Mutating a minibinder against a bacterial HTH arsR-type domain-containing protein

The target was a bacterial HTH arsR-type domain-containing protein.

Target sequence: MRPFKHLPLSEFVLERLFYALSDPVRLEIVRLLAELGEASCGELDGGRAKSTMSHHFRVLRDAGLVQTQTIGTTHMNSLRREDLSNRFPGLLETILSQRE

Starting binder sequence: NNISDDEKRVIKFRLRIVEAFIDFARSAKFDGKEAKSVISHFRTIYDILKRALDDMEDDDDDEVEKLKKRFRKVLKELKKVIKKLEKKLS

In silico complex, binder last:
Amino acid sequence: MRPFKHLPLSEFVLERLFYALSDPVRLEIVRLLAELGEASCGELDGGRAKSTMSHHFRVLRDAGLVQTQTIGTTHMNSLRREDLSNRFPGLLETILSQRE
Amino acid sequence: NNISDDEKRVIKFRLRIVEAFIDFARSAKFDGKEAKSVISHFRTIYDILKRALDDMEDDDDDEVEKLKKRFRKVLKELKKVIKKLEKKLS
């Protein structure tokens, strides 16, 4: 079992966040996590294939938006809200307020 | 010249994300390395948006006209933020 790699706060860069958030599926994943707090991939997949969802979560983790923990056999995902707020104050709130 | 409703929605999302990044960059304090990185990123965004605007110039649909106006505003704001950051470096 391989541990998930999460970006150190010092490596958060705006370019990665913009790329990660410029996809409607990834923005919806981020919104759902903001509402749920924590969720498994199955709760977030919207009926999409596992390989497609694995790609999206990798992009989100690599950008520093999502952290993933293994609890037993389940991968639980959450937003790195405090880290994002510390590095980019106000940015996540602005993105989450984008509706329609 | 037939931008679908879903495509318009994605375009609007991406513009809002760019606007959020511009607003953040205006109030944030960057060191010289960070400022160079942000300038480079904003120039890339500028080029992408300029090309998209050029591609839709001949579309006279009312909603597309609103998008074009918003593109022009965002391009202007990107130019201003880039110039401001460049001035801090010199």

All structures and binding effects described here were predicted by computation, and none was measured in a laboratory.

1. The first step combined F24Y in binder helix 1 with H41S in helix 2, and it outperformed the starting design in silico by a wide margin. The start had no reliable bound pose, so there were no old contacts to compare. Y24 lay against target F88, P89, G90 and L91 and hydrogen-bonded to the P89 backbone, while the small S41 fitted against target L14 and E15 and hydrogen-bonded to E15. This step alone could not divide the credit. Both mutations were kept, and the design became the reference, the best so far and the base for further mutations.

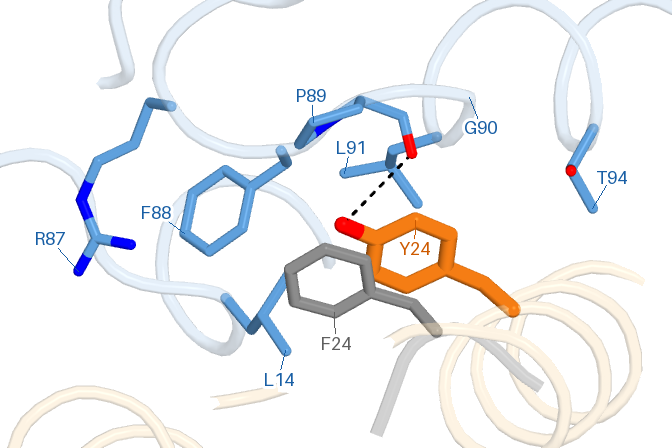
F24Y near target F88, P89, G90 and L91, with the old side chain gray, the new one orange and target residues blue. Dashes in these pictures mark polar contacts in a single prediction; only those that persist from model to model count as bonds in the text.

2. Y24F with E34D performed about level with the reference. F24 lost contact with target P89, including the hydrogen bond, but stayed on F88, G90 and L91 and reached L14. In helix 2, D34 made a salt bridge with target R87, which E34 had only grazed, and binder R16 gained a hydrogen bond to the target E100 backbone. Either these changes offset each other or none mattered much. Neither mutation was kept.

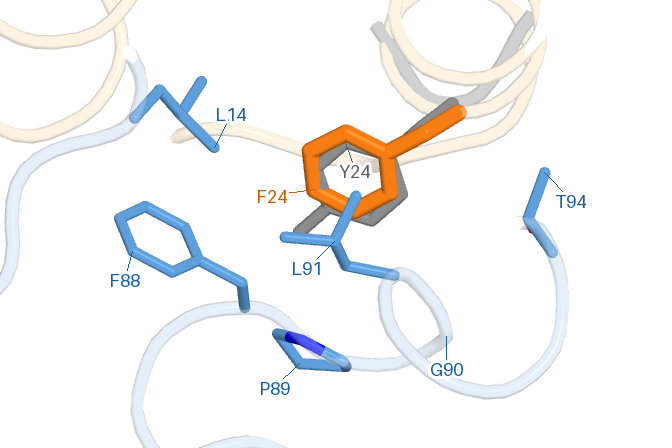
Y24F beside target L14, F88, P89, G90 and L91.

3. F21L, in helix 1, underperformed heavily in silico and was dropped. The phenylalanine had touched six hydrophobic target residues: L14, L17, F18, L21, L91 and I95. Leucine reached only L14 and L91, and a new contact between binder R14 and target F18 did not compensate. The pocket probably needed the size and flat surface of the ring as well as its hydrophobicity.

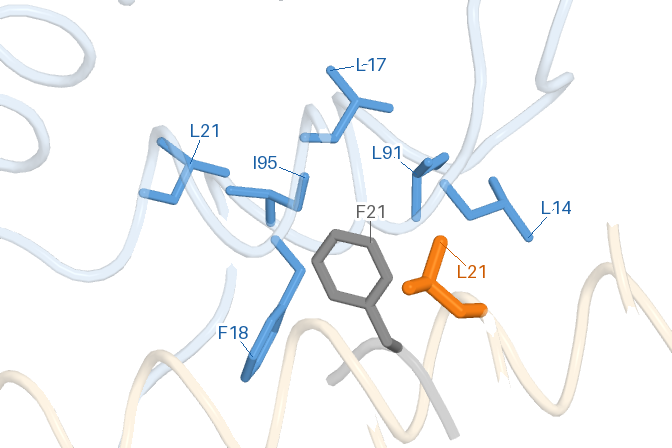
F21L among target L14, L17, F18, L21, L91 and I95.

4. With S41A and I48T, both in helix 2, the design underperformed the reference by a large margin. Alanine has no hydroxyl, and position 41 lost its hydrogen bond to target E15 along with its contact with L14. Binder I17, F42 and T44 also came away from target L21, L14 and E15, respectively. Position 48 had no lasting contact before or after, which made S41A the likelier cause, though it was not tested alone.

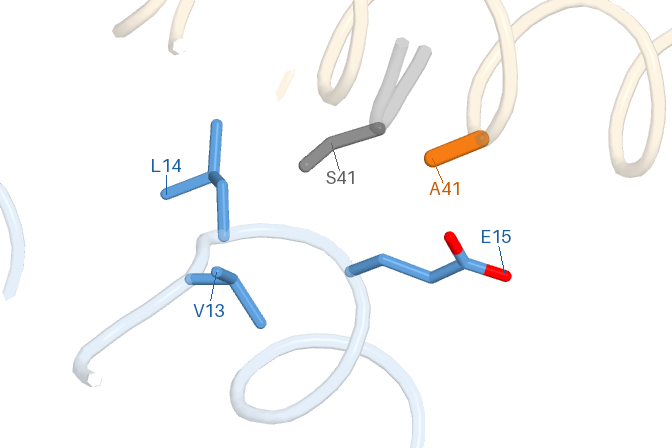
S41A next to target V13, L14 and E15.

5. The helix 2 pair V38Y and I45L strongly underperformed in silico. Y38 kept the valine's contact with target L14, added F88 and hydrogen-bonded to R87. L45 held on to target F18 but lost E15. The tyrosine may have been too bulky despite its extra contacts, or leucine's different branching may have fitted poorly. The pair was discarded.

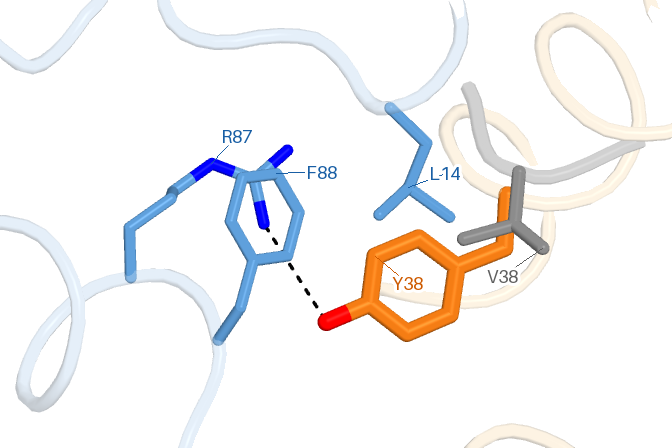
V38Y with target L14, R87 and F88.

6. On its own, R14H in helix 1 underperformed the reference by a long way. Histidine kept the arginine's contact with target S22 and added F18, while binder Y24 lost its hydrogen bond to the target P89 backbone. Those contacts did not readily explain so large a drop, since the same bond had disappeared in step 2 without a net cost.

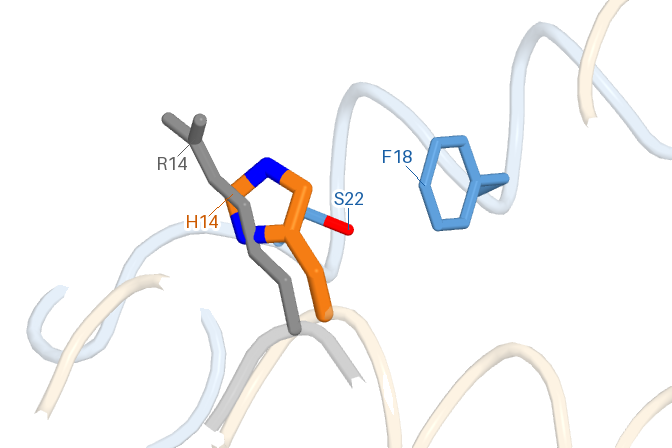
R14H alongside target F18 and S22.

7. D23K, a charge reversal in helix 1, roughly matched the reference in silico and was not carried forward. The aspartate had made no consistent contact, whereas the longer lysine reached target T94. Binder R16 gained a hydrogen bond to the target E100 backbone, and binder Y24 lost its hold on target P89. It looked like an even trade at the edge of the interface.

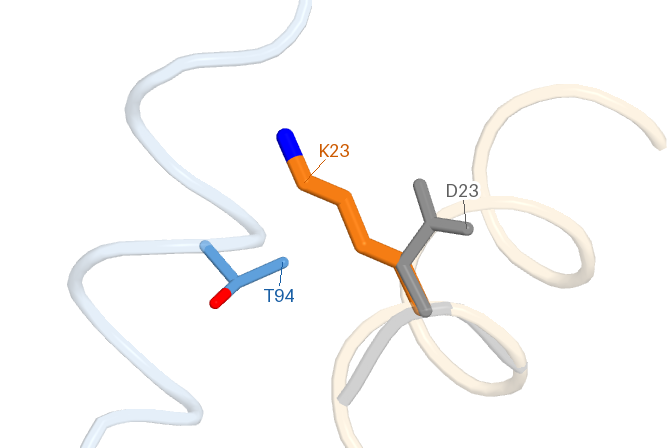
D23K and target T94.

8. Making R14L and R16Q together in helix 1 gave a design that greatly underperformed. The new leucine touched target F18 as well as S22, and Q16 hydrogen-bonded to target Q98, which the arginine had only brushed. Binder V10, I17 and A20 also gained contacts, but binder F13 lost target S22, D23 and P24. Displacing that ring may have cost more than the additions returned, and either mutation could have been responsible.

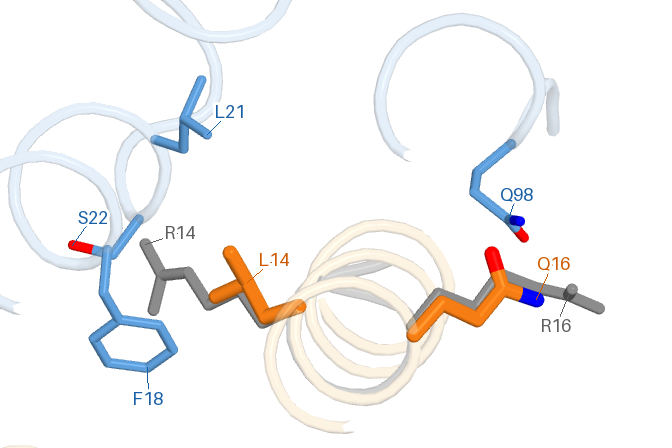
R14L and R16Q near target F18, L21, S22 and Q98, with the old binder laid onto the new pose.

9. T44K, in helix 2, outperformed the reference in silico. Threonine had simply rested against target E15. Lysine kept that contact and added a salt bridge, its long, positively charged side chain suiting the acidic partner, and this was the likely source of the gain. Elsewhere, binder R14 picked up target F18, and binder Y24 lost its contact and hydrogen bond with target P89. This design, carrying F24Y, H41S and T44K, became the reference.

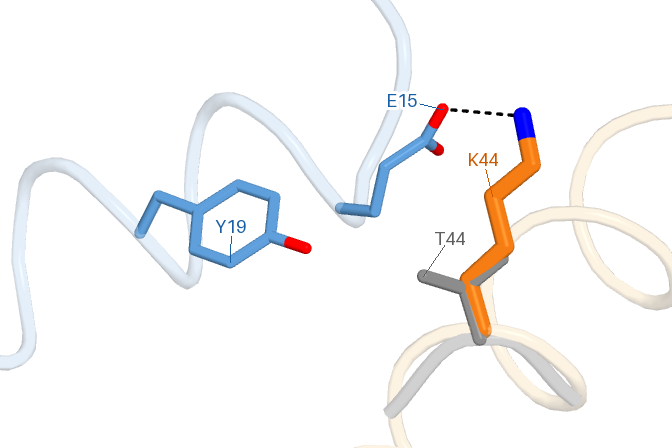
T44K beside target E15 and Y19.

10. R16A plus I45H underperformed the new reference severely. In that reference, binder R16 lay against target E100 and hydrogen-bonded to the backbone of R99 and E100, at the end of the target chain. Alanine only skimmed target Q98. H45 kept target F18 but lost E15, and binder R14, I17 and Y24 each lost a contact, although Y24 gained target L14. With both helices disturbed, the blame could not be assigned from this step.

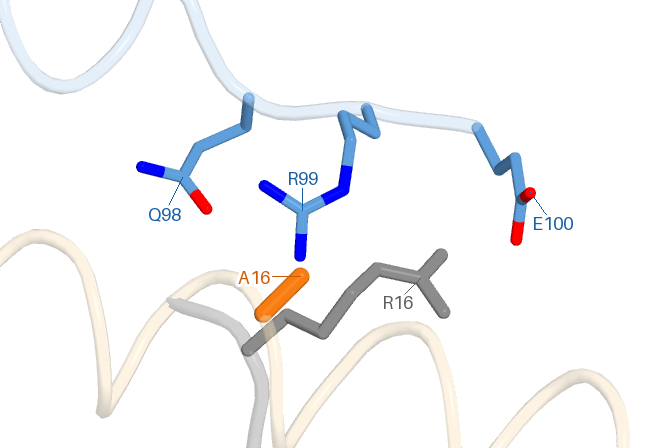
R16A near target Q98, R99 and E100.

11. Y24L and I48V together underperformed by a wide margin in silico. L24 touched target F88 and P89 but no longer G90 or L91, while V48 gained contacts with target F18 and Y19 that isoleucine had lacked. Along helix 1, binder V10 and R14 gained contacts, but F13 lost target S22 and D23, and R16 stopped packing against target E100. Since phenylalanine had been tolerated at 24, losing the aromatic ring was a plausible cause, though not an isolated one.

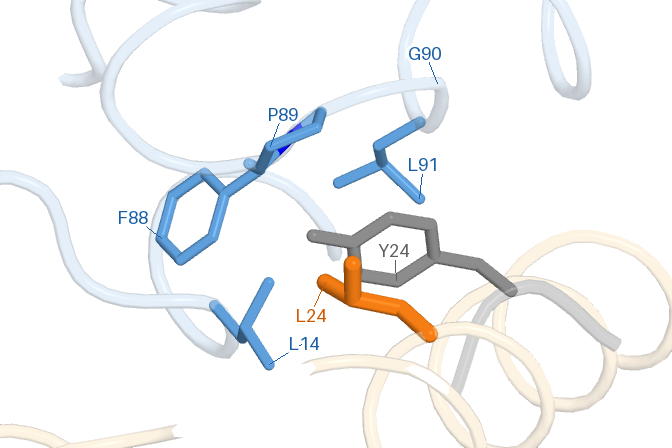
Y24L with target L14, F88, P89, G90 and L91.

12. R16G with I48T came out about even with the reference, which stayed in place. Glycine gave up the hydrogen bonds to the backbone of target R99 and E100, and T48 made a new one to target Y19. Either the new bond compensated or the arginine's bonds were worth little. The tolerance of I48T here also strengthened the suspicion about S41A in step 4.

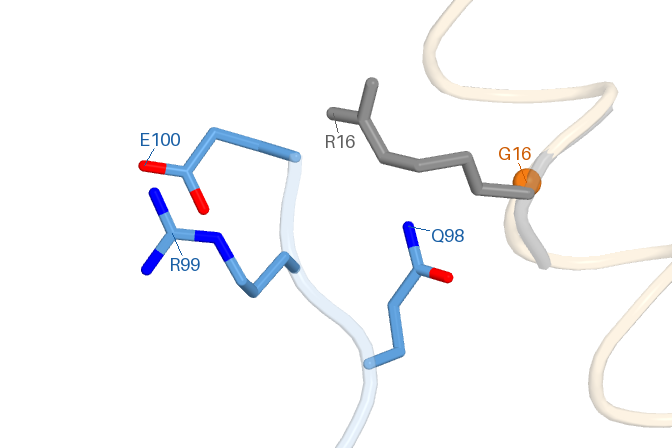
R16G alongside target Q98, R99 and E100.

13. I45H, this time alone, strongly underperformed in silico. As in step 10, histidine kept target F18 and lost E15. Binder S41 also lost its contact and backbone hydrogen bond with target L14, and binder R14 came off target F18. This mutation was therefore enough for a large loss without R16A. A flat, polar ring seemed a poor substitute for the branched hydrocarbon that had spanned target E15 and F18.

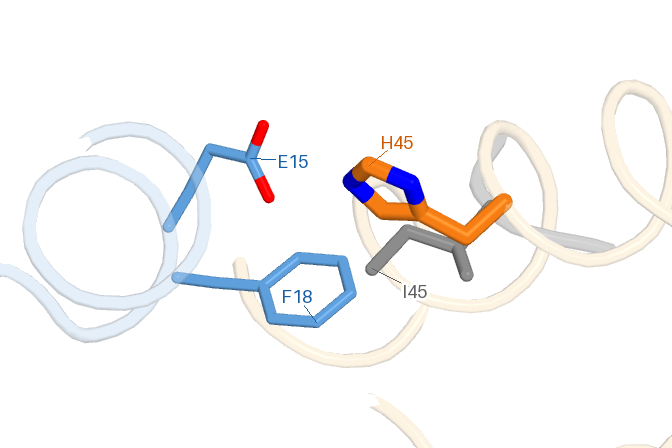
I45H by target E15 and F18, with the old binder laid onto the new pose.

14. Combining Y24F with S37E made no appreciable difference, and neither was kept. F24 retained the tyrosine's contacts and added target L14. In helix 2, E37 formed a salt bridge with target R87, which serine had hardly reached, while binder S41 lost its hydrogen bond to the target L14 backbone. As in step 2, pairing a charge with target R87 came with no net benefit.

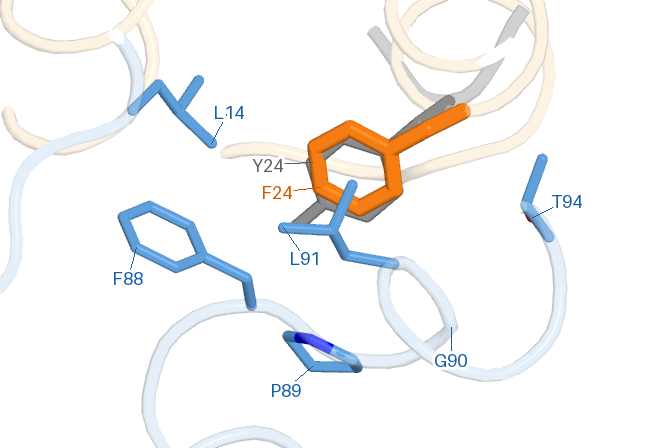
Y24F near target L14, F88, G90, L91 and T94.

15. S90A, at the binder's last residue, tied with the reference in silico and was not adopted. Neither serine nor alanine made a persistent target contact from this loop position, so removing the hydroxyl presumably left the interface undisturbed.

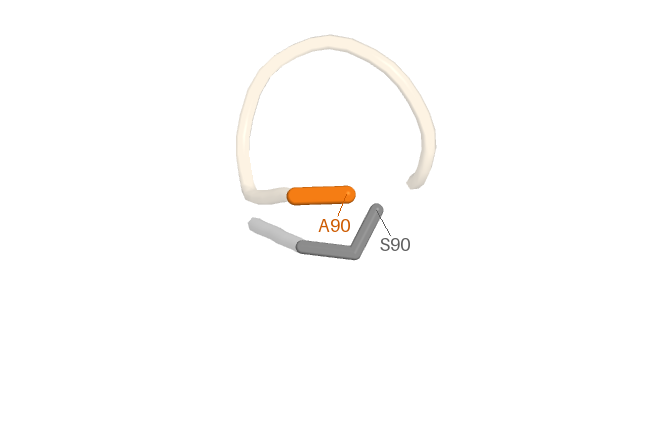
S90A, with no target residue close enough to be drawn.

16. Y24F by itself performed on a par with the reference. Both rings lay on target F88, G90 and L91, and phenylalanine also touched L14. The tyrosine hydroxyl thus appeared dispensable in this background, which suggested that H41S had supplied much of the gain in step 1. Y24 stayed.

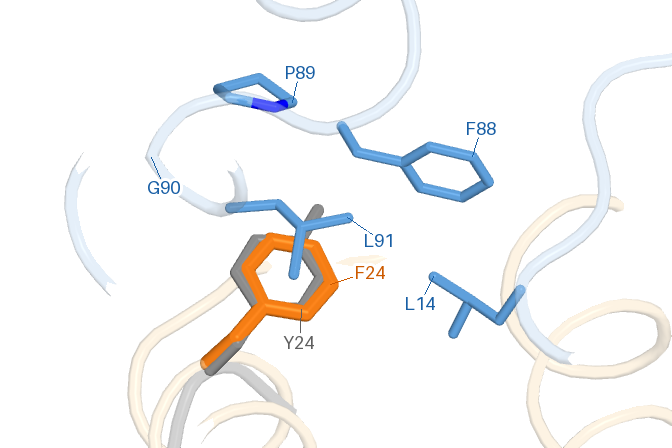
Y24F against target L14, F88, P89, G90 and L91.

17. R16G paired with K79Q neither outperformed nor underperformed in silico, leaving the reference unchanged. Position 79, in helix 3, had no stable target contact with either side chain. Glycine again lost the bonds to target R99 and E100, now with no new bond to offset them, so they did not appear essential to predicted binding.

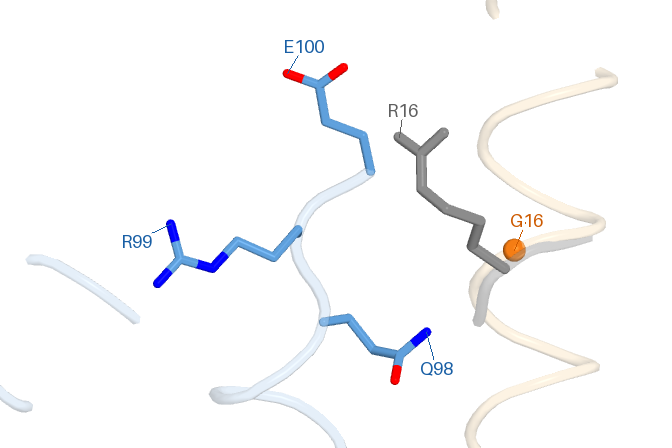
R16G next to target Q98, R99 and E100.

18. The helix 1 mutations R14N and I17Y underperformed heavily as a pair. Both original residues had touched target F18, and I17 had also touched target L21. N14 instead met target S22, and the larger Y17 met target L27, I95 and Q98. Binder F13, R16 and F21 each lost an interaction, although Y24 regained its bond to target P89. Weaker coverage of target F18 and L21 was a reasonable explanation, but neither mutation could be singled out.

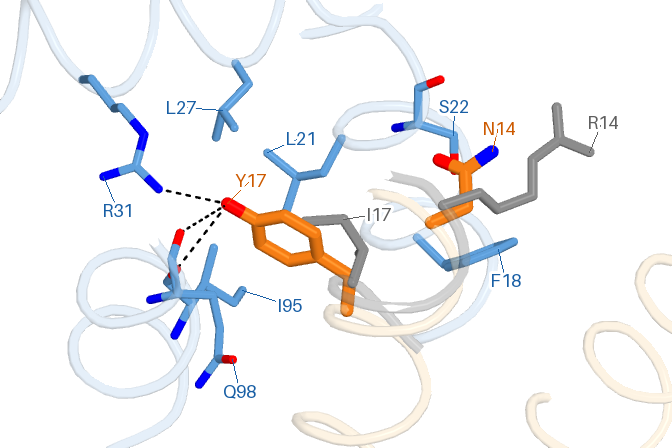
I17Y and R14N among target F18, L21, S22, L27, I95 and Q98, with the old binder laid onto the new pose.

19. R16A alone underperformed the reference in silico, though less than it had with I45H. Like glycine, alanine lost the bonds to target R99 and E100, so that loss was not a sufficient explanation. Here binder F13, F21 and Y24 also lost target D23, L21 and G90, respectively, while binder R14 gained target S22 and binder I48 gained target F18. This wider shift may have caused the drop, but the contacts did not show why alanine differed from glycine.

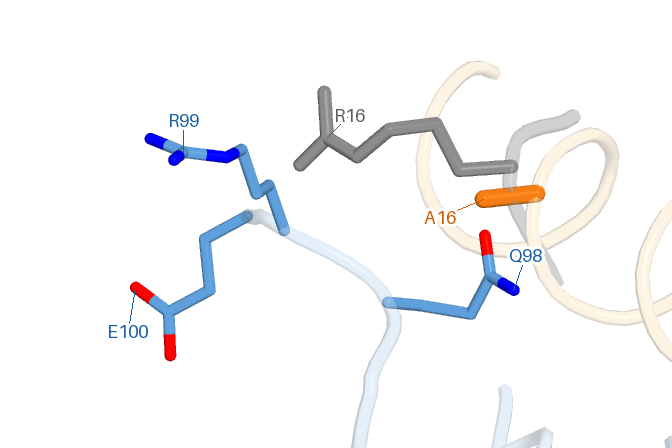
R16A beside target Q98, R99 and E100.

The best design overall was the one from step 9, carrying F24Y, H41S and T44K. It far outperformed the start in silico and had a confidently predicted interface.

Final binder sequence: NNISDDEKRVIKFRLRIVEAFIDYARSAKFDGKEAKSVISSFRKIYDILKRALDDMEDDDDDEVEKLKKRFRKVLKELKKVIKKLEKKLS

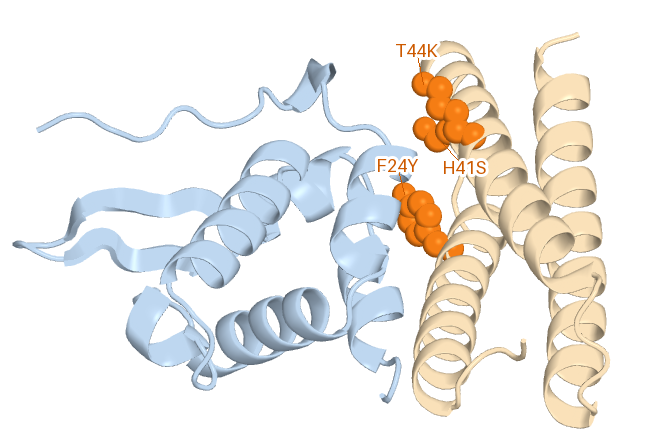
The whole final complex, with the target pale blue, the binder pale orange and the side chains that differ from the start as orange spheres.

For this target, the predictions favored a hydrophobic interface formed by two binder helices. On helix 1, that meant a large aromatic ring at F21 to fill the pocket of target L14, L17, F18, L21, L91 and I95, and either tyrosine or phenylalanine at 24 to cover target F88, G90 and L91. The best design also kept binder I17 on target F18 and L21, binder F13 across target S22 to P24, and arginine at binder position 14, where every design with a replacement fared much worse.

On helix 2, they favored surrounding target E15 with a small hydrogen-bonding serine at 41, a positively charged lysine at 44 and an isoleucine at 45 that also reached target F18. Binder V38 and F42 supplied hydrophobic cover for target L14.

The single mutations to avoid were F21L, R14H, I45H and, less severely, R16A, although glycine was tolerated at 16. S41A, Y24L, I45L and tyrosine at 17 or 38 were suspect, but were seen only in pairs. Designs that added salt bridges to target R87 or changed residues away from the interface brought no predicted gain, and extra contacts did not rescue those that loosened the central packing.